The starting nanobody is modelled against the archaeal mRNA interferase RelE/StbE, with CDR1 along a β-strand, CDR2 reaching onto the neighboring helices, and CDR3 on the sheet.

Target: MSYSLFISSECKKEIKKLTRKNVQLENILEKKIKDILENPTRFKPLRNELAGHYRVHIMTSFVLIFTVDLEERTVSLVHFSHHDDAYKR

Starting nanobody: QVQLVESGGGLVQAGGTLKLSCAASGSLSGNSDLAWYRQAPGKQRELVASIAGGFVKDYADSVKGRFTISKDNAENTLYLRMNSLKPEDTAVYYCKANIRRRGRLYDYWGQGTQVTVSS

Folding the sequences together gives this model.
């Protein structure tokens, strides 16, 4: 049984902005999200101030941050950013 | 409460095209997980196509390349464009929405629209 998907308003804007002229990125991102929805617990969660969050790299340049609600079986996408912007916070 | 109403079904010759619509009476956020299912006589209801979070699309193998799911964000409407229809596509088609309300997930189903494909 796969998970339901929620994408924050911020993350929707980030995805639209970064994939607008990059079909390859959009396709790879979509495939990765499908993989996450099938089994989100195979990913290693972050620790400390980002406890409960997960980070995956998309290609070499992008980072997707998400959370998982096991009880409601929901994956929530929180941020999608360029690697350099991830350091800015 | 959300009510879903399908339309656009009917009788069509093999090879033909139909476009199904599913109008929602309540607000569907861009985060609703939406899907089309179908049920042929004597068979279990099966997933045809889905769009998760308004972004991730998936299709049953039997309809890949022929059917296209889409959502109009402004019109609160889910679509299924069906090309190259086959008699095997004959079924009642149902719209489904999985909607998050106050932290809980609810399934809403339409009443269905008949699609009949003659050979």

In CDR1, N31 and D33 hydrogen-bond to the backbone of target I7 and L5, respectively. In CDR2, F55 and V56 lie against target helix residues, including E30 and I33. CDR3 contributes N98 at target S4 and R100 at target T74. Numbering is sequential along each chain, and residues are the binder's unless assigned to the target. All structures and binding effects here are computed, not measured.

D33N+R102G+L105V ranks better than the start. N33 gives up the aspartate's hydrogen bond to target S4 but keeps the one to the target's L5 backbone; an amide, able to donate and accept, suits a strand edge. In CDR3, V105 meets target F6 and bonds through its backbone to target E72, whereas leucine only grazed the surface. R100 gains target F6 and S76, and position 102 has no lasting contact. This variant becomes the reference.

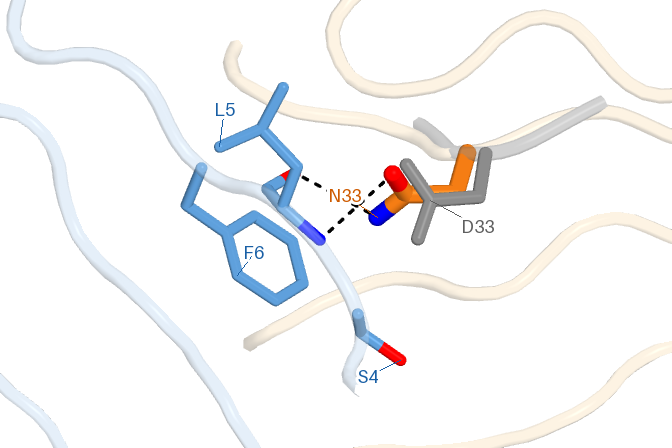
D33N beside target S4, L5 and F6, with the old side chain gray, the new one orange and target residues blue. These views use one predicted model apiece and draw its polar contacts as dashes; the text follows the consensus of the predictions, so the two can differ.

G53V+V56N+N98H is a far poorer predicted binder and cannot be placed reliably. In the reference, V56 rests on target E30, I33 and K34, a contact that polar asparagine may serve badly. Crowding at 53 or loss of N98's bond to target S4 could also contribute.

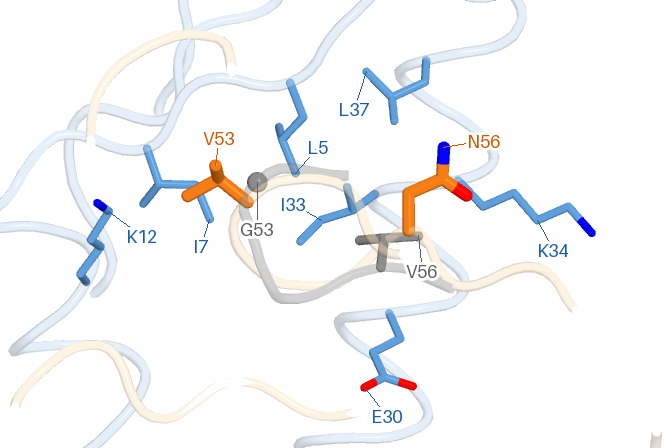
V56N and G53V with target L5, I7, K12, E30, I33, K34 and L37.

F55W+V105N leaves computed binding about the same, so the reference stays. Tryptophan covers much the same helical patch as phenylalanine, trading target E26 for I15. N105 leaves target F6 but adds hydrogen bonds to target T74 and the E72 backbone. Both mutations may be tolerated, or their effects may cancel.

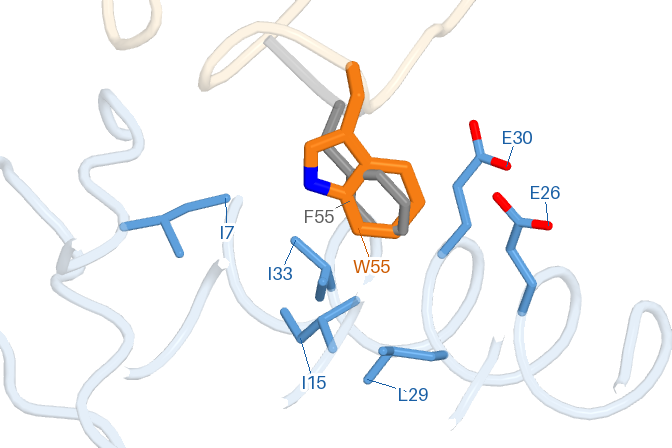
F55W among target I7, I15, E26, L29, E30 and I33.

With A52Y+F55A, computed binding goes down sharply, and no dependable complex emerges. Alanine removes the ring that lay on target L29 and I33, while tyrosine adds considerable bulk beside target L5. Either could unseat CDR2.

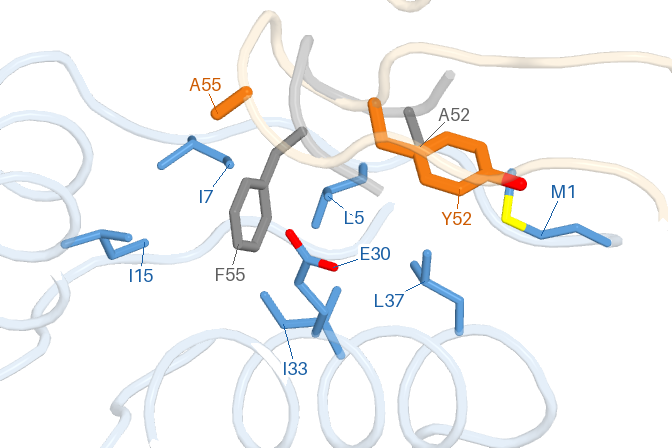
F55A and A52Y near target L5, I7, I15, E30, I33 and L37.

N33T+N98Y is expected to reduce affinity. T33 still bonds to the backbone of target L5 but no longer nestles against it, and Y98 loses the hydrogen bond to target S4. N31 also lets go of target I7, suggesting a looser fit along the strand.

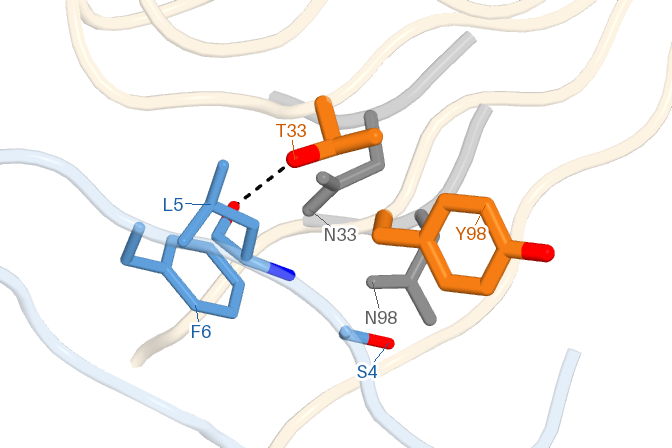
N33T and N98Y facing target S4, L5 and F6.

G53S+N98Q ranks level with the reference and is not kept. Where glycine hardly reached the target, S53 in CDR2 contacts target I7 and hydrogen-bonds to target K12 and the L5 backbone. Q98 preserves the bond to target S4. The added contacts do not explain the flat result.

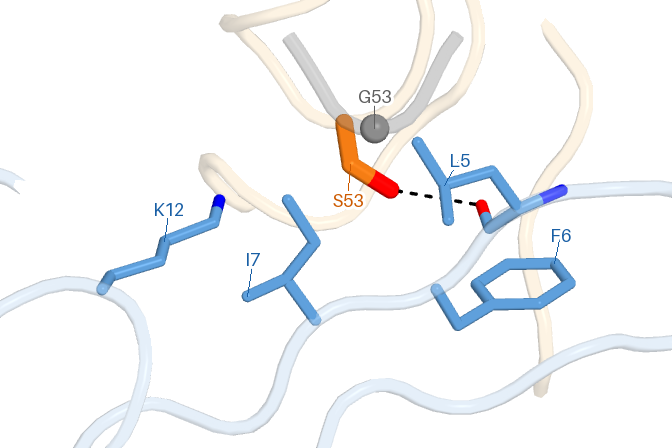
G53S alongside target L5, F6, I7 and K12.

G53S+G54D is a better predicted binder and becomes the reference. Serine again bonds to the backbone of target L5, now fitting against target L5 and I7, as a small hydroxyl side chain can at a strand edge. Position 54 makes no steady contact before or after. Since serine brought no net gain alongside N98Q, it cannot take sole credit; D54 might influence loop shape.

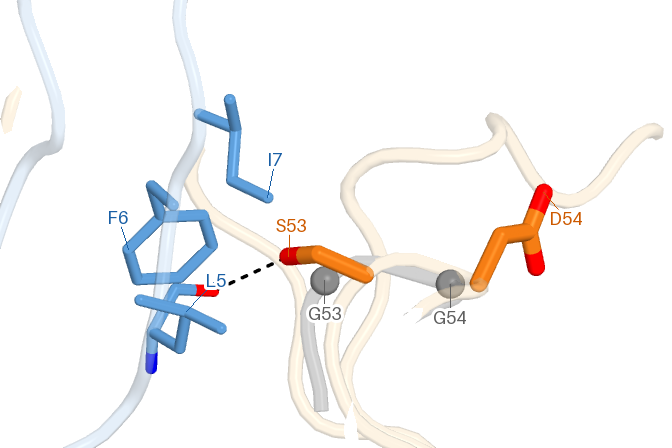
G53S and G54D next to target L5, F6 and I7.

G30P+N31H, in CDR1, ranks far worse. The hydrogen bonds to target K12 and I7 survive, but residue 31 shifts from target F6 to S8, and S53 loses its packing against target L5. These changes seem small for such a drop; proline may also strain a loop that relies on glycine's flexibility.

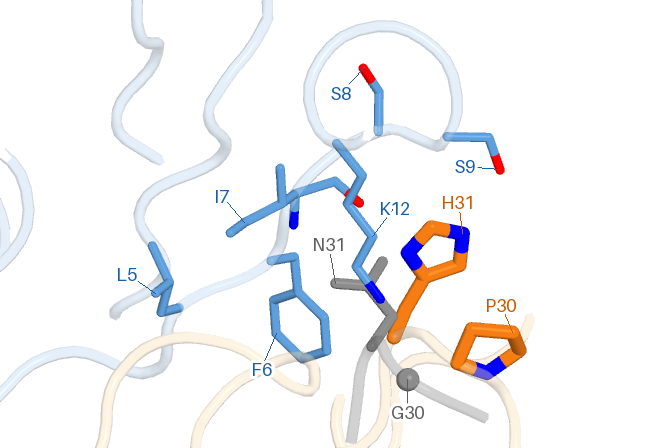
N31H and G30P with target F6, I7, S8 and K12.

G30R+N31M is expected to reduce affinity greatly, leaving the binding mode uncertain. Methionine cannot reproduce the asparagine's hydrogen bond to the backbone of target I7, and arginine would bring positive charge near target K12.

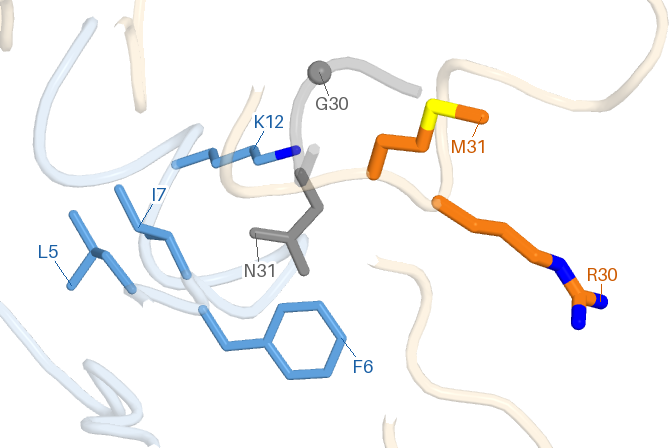
N31M and G30R beside target L5, F6, I7 and K12.

Computed binding goes down with N33T+V105L. This time threonine holds none of N33's contacts with target S4 and L5. Leucine, back at 105, only brushes target S4 and forfeits valine's contacts with target F6 and E72. Both CDR1 and CDR3 appear to loosen.

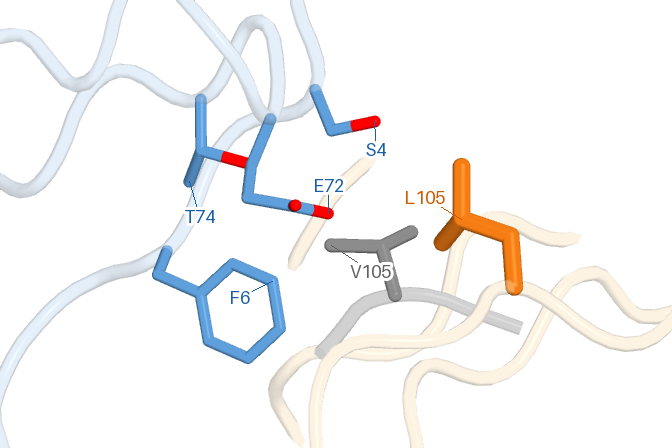
V105L near target S4, F6, E72 and T74.

A52S+R100S+G103Y ranks much worse, with no trustworthy placement. Serine at 100 is probably too short to replace arginine at target F6 and S76. The other mutations put a hydroxyl beside target L5 and a ring where glycine skimmed target E72, so the cause is unresolved.

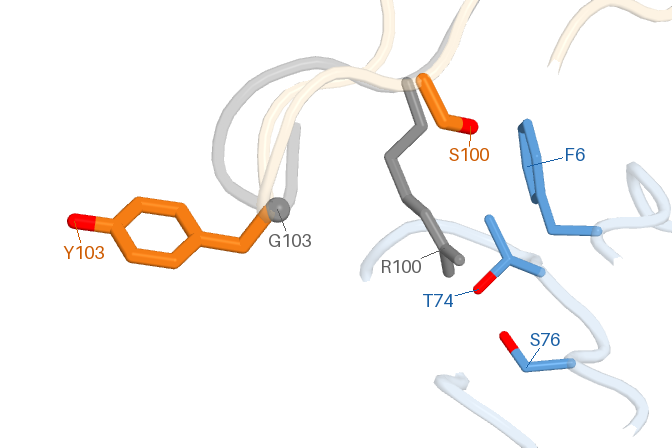
G103Y and R100S overlaid on the earlier design's pose, with target F6, T74 and S76.

A52L+D58N is expected to enhance affinity and is carried forward. Leucine contacts target L5 as alanine did, and its larger aliphatic surface plausibly covers that hydrophobic residue more fully. Position 58 remains at the fringe of target K34. With the partners unchanged, the contacts alone do not explain the gain.

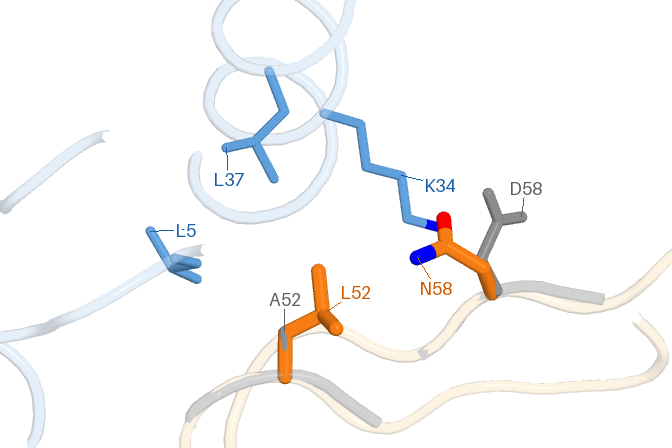
A52L and D58N with target L5, K34 and L37.

G30W+F55S is a much poorer predicted binder, without a well-defined complex. Serine cannot fill the space F55 occupies among target I15, L29 and I33, echoing the earlier alanine variant. Tryptophan may also disturb the backbone bond from position 30 to target K12.

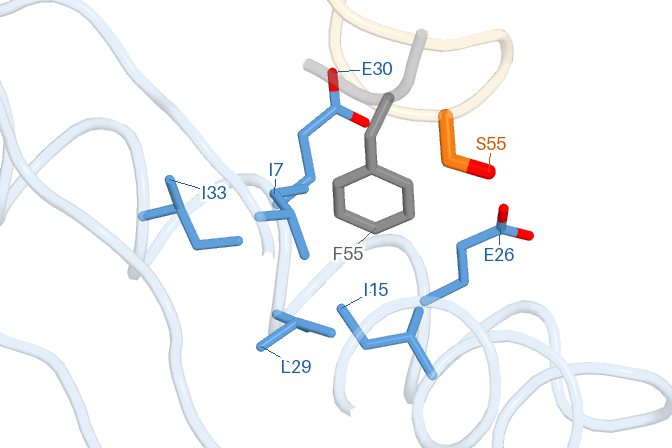
F55S superposed on the earlier design's pose, among target I15, E26, L29, E30 and I33.

For N31Q+F55Y, computed binding falls steeply and the orientation is unreliable, although both mutations are conservative. Glutamine's extra methylene may misplace the amide that bonds to target I7, and tyrosine's hydroxyl may be hard to accommodate near target I15, L29 and I33.

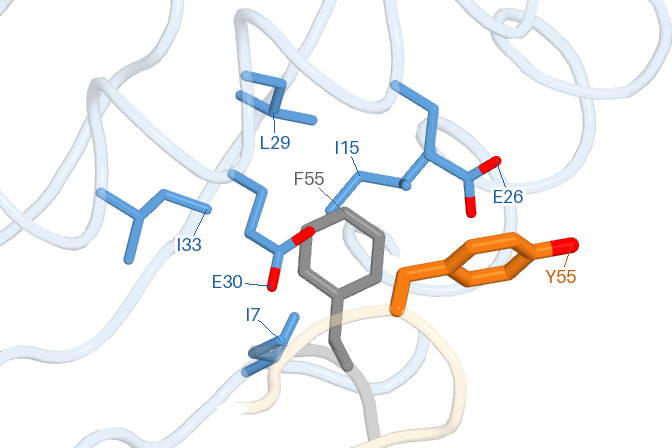
F55Y laid onto the earlier design's pose, with target I15, E26, L29, E30 and I33.

L52K+S53D+V105Q ranks far worse and yields no convincing arrangement. It puts charges where L52 and S53 meet hydrophobic target L5 and I7, and burying them would probably be costly. Glutamine also replaces a nonpolar partner of target F6.

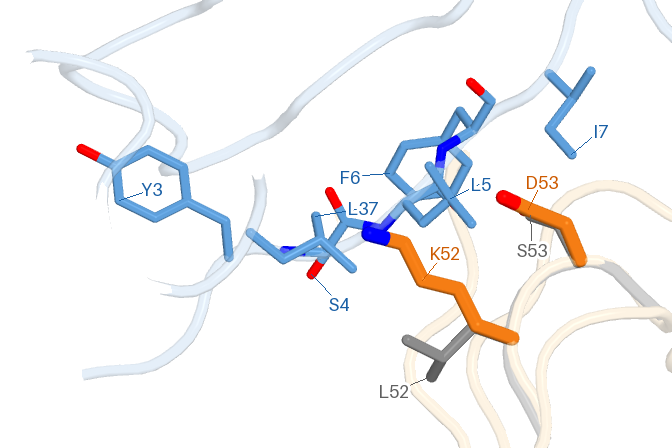
S53D and L52K on the earlier design's pose, beside target S4, L5, F6, I7 and L37.

A large loss of affinity is expected for N33V+R100I, whose position on the target is uncertain. Neither new side chain can hydrogen-bond, so the links from N33 to the target's L5 backbone and from R100 to target S76 are presumably lost.

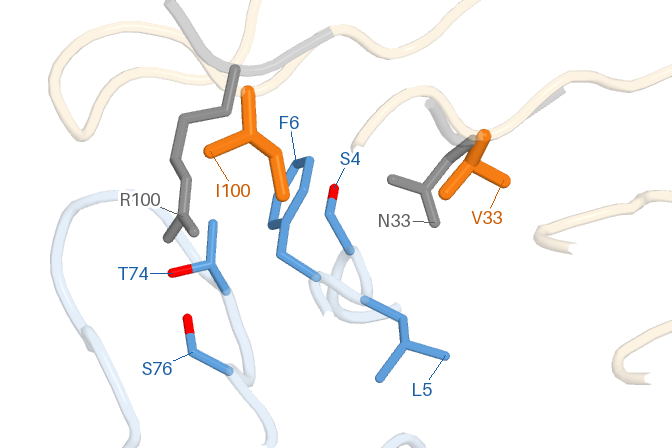
R100I and N33V overlaid on the earlier design's pose, with target S4, L5, F6, T74 and S76.

Computed binding goes up with N98G+V105W, which becomes the reference. Tryptophan leaves valine's place on target F6 to spread over target S4, L5 and T74, hydrogen-bonding to the last and retaining the backbone bond to target E72. A broad indole with a polar NH suits this mixed surface. R104 gains contact with target E72, and N31 with target I7. These gains apparently outweigh the lost bonds from N98 to target S4 and R100 to target S76; glycine may make room for the ring.

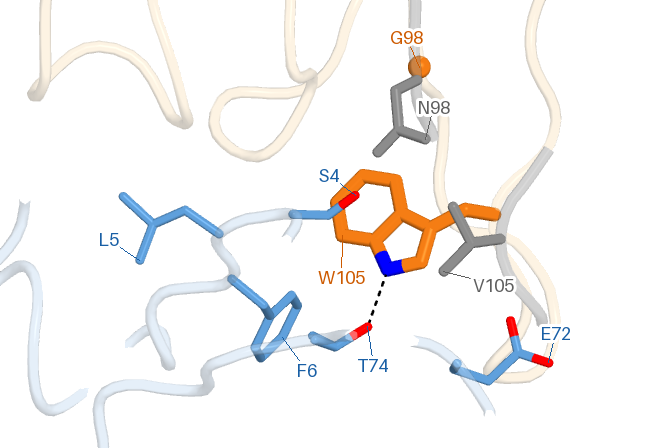
V105W and N98G facing target S4, L5, F6, E72 and T74.

G30F+G103K is a far poorer predicted binder. K103 reaches target E72, which glycine scarcely touched, but F30 loses the backbone bond to target K12 and the nanobody sits differently. Bringing opposite charges together evidently does not guarantee a better interface.

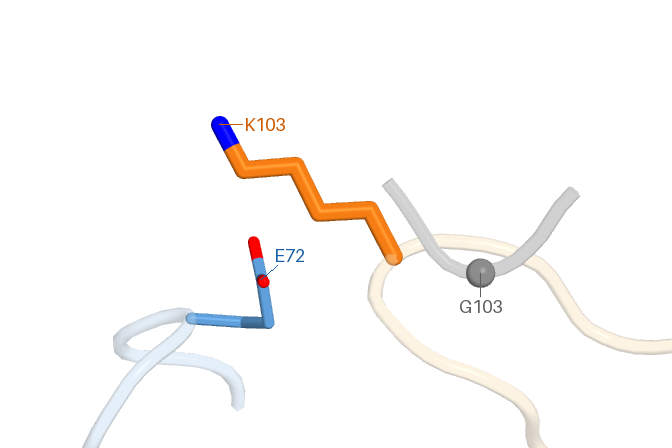
G103K next to target E72.

L52Y+R100P+G103I ranks far below the reference, with no credible docking geometry. Tyrosine may be too bulky for leucine's place on target L5. Proline removes the arginine lying on target F6 and, together with the loss of G103, may reshape CDR3.

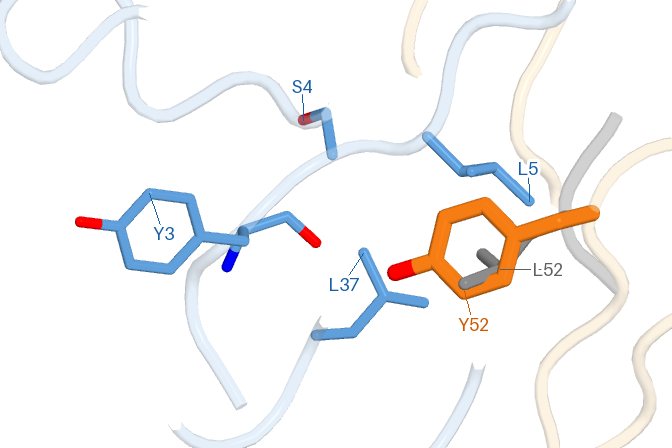
L52Y superposed on the earlier design's pose, near target Y3, S4, L5 and L37.

The best design overall is the N98G+V105W variant, which carries D33N+A52L+G53S+G54D+D58N+N98G+R102G+L105W relative to the start. It ranks far better than the starting nanobody, and its interface is predicted with confidence.

Final nanobody: QVQLVESGGGLVQAGGTLKLSCAASGSLSGNSNLAWYRQAPGKQRELVASILSDFVKNYADSVKGRFTISKDNAENTLYLRMNSLKPEDTAVYYCKAGIRRGGRWYDYWGQGTQVTVSS

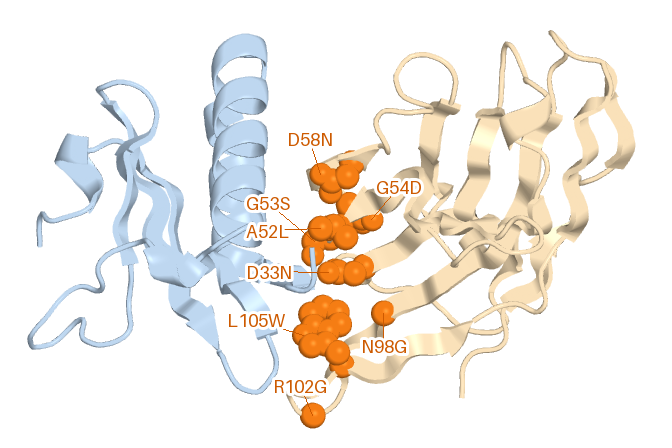
The whole final complex, with the target pale blue, the binder pale orange and side chains that differ from the start as orange spheres.

The predictions favor a binder that hydrogen-bonds along the target's strand edge and covers the hydrophobic surface beside it, though mutations always came in groups, so individual preferences are inferred. Short polar side chains, N31, N33 and S53, engage the backbone of target L5 and I7, while G30 offers its backbone to target K12. Aliphatic L52 and V56 cover target L5, with V56 extending to the helix, where the K57 backbone bonds to target E30 and K34. Position 55 favors phenylalanine, or possibly tryptophan, against target I15, L29 and I33. In CDR3, W105 paired with G98 covers the sheet, R100 lies on target F6, and R104 forms a salt bridge with target E72. The predictions argue against replacing G30, N31 or N33, placing tyrosine at 52 or charges at 52 and 53, putting a small or hydroxyl-bearing residue at 55, and disturbing R100 or G103.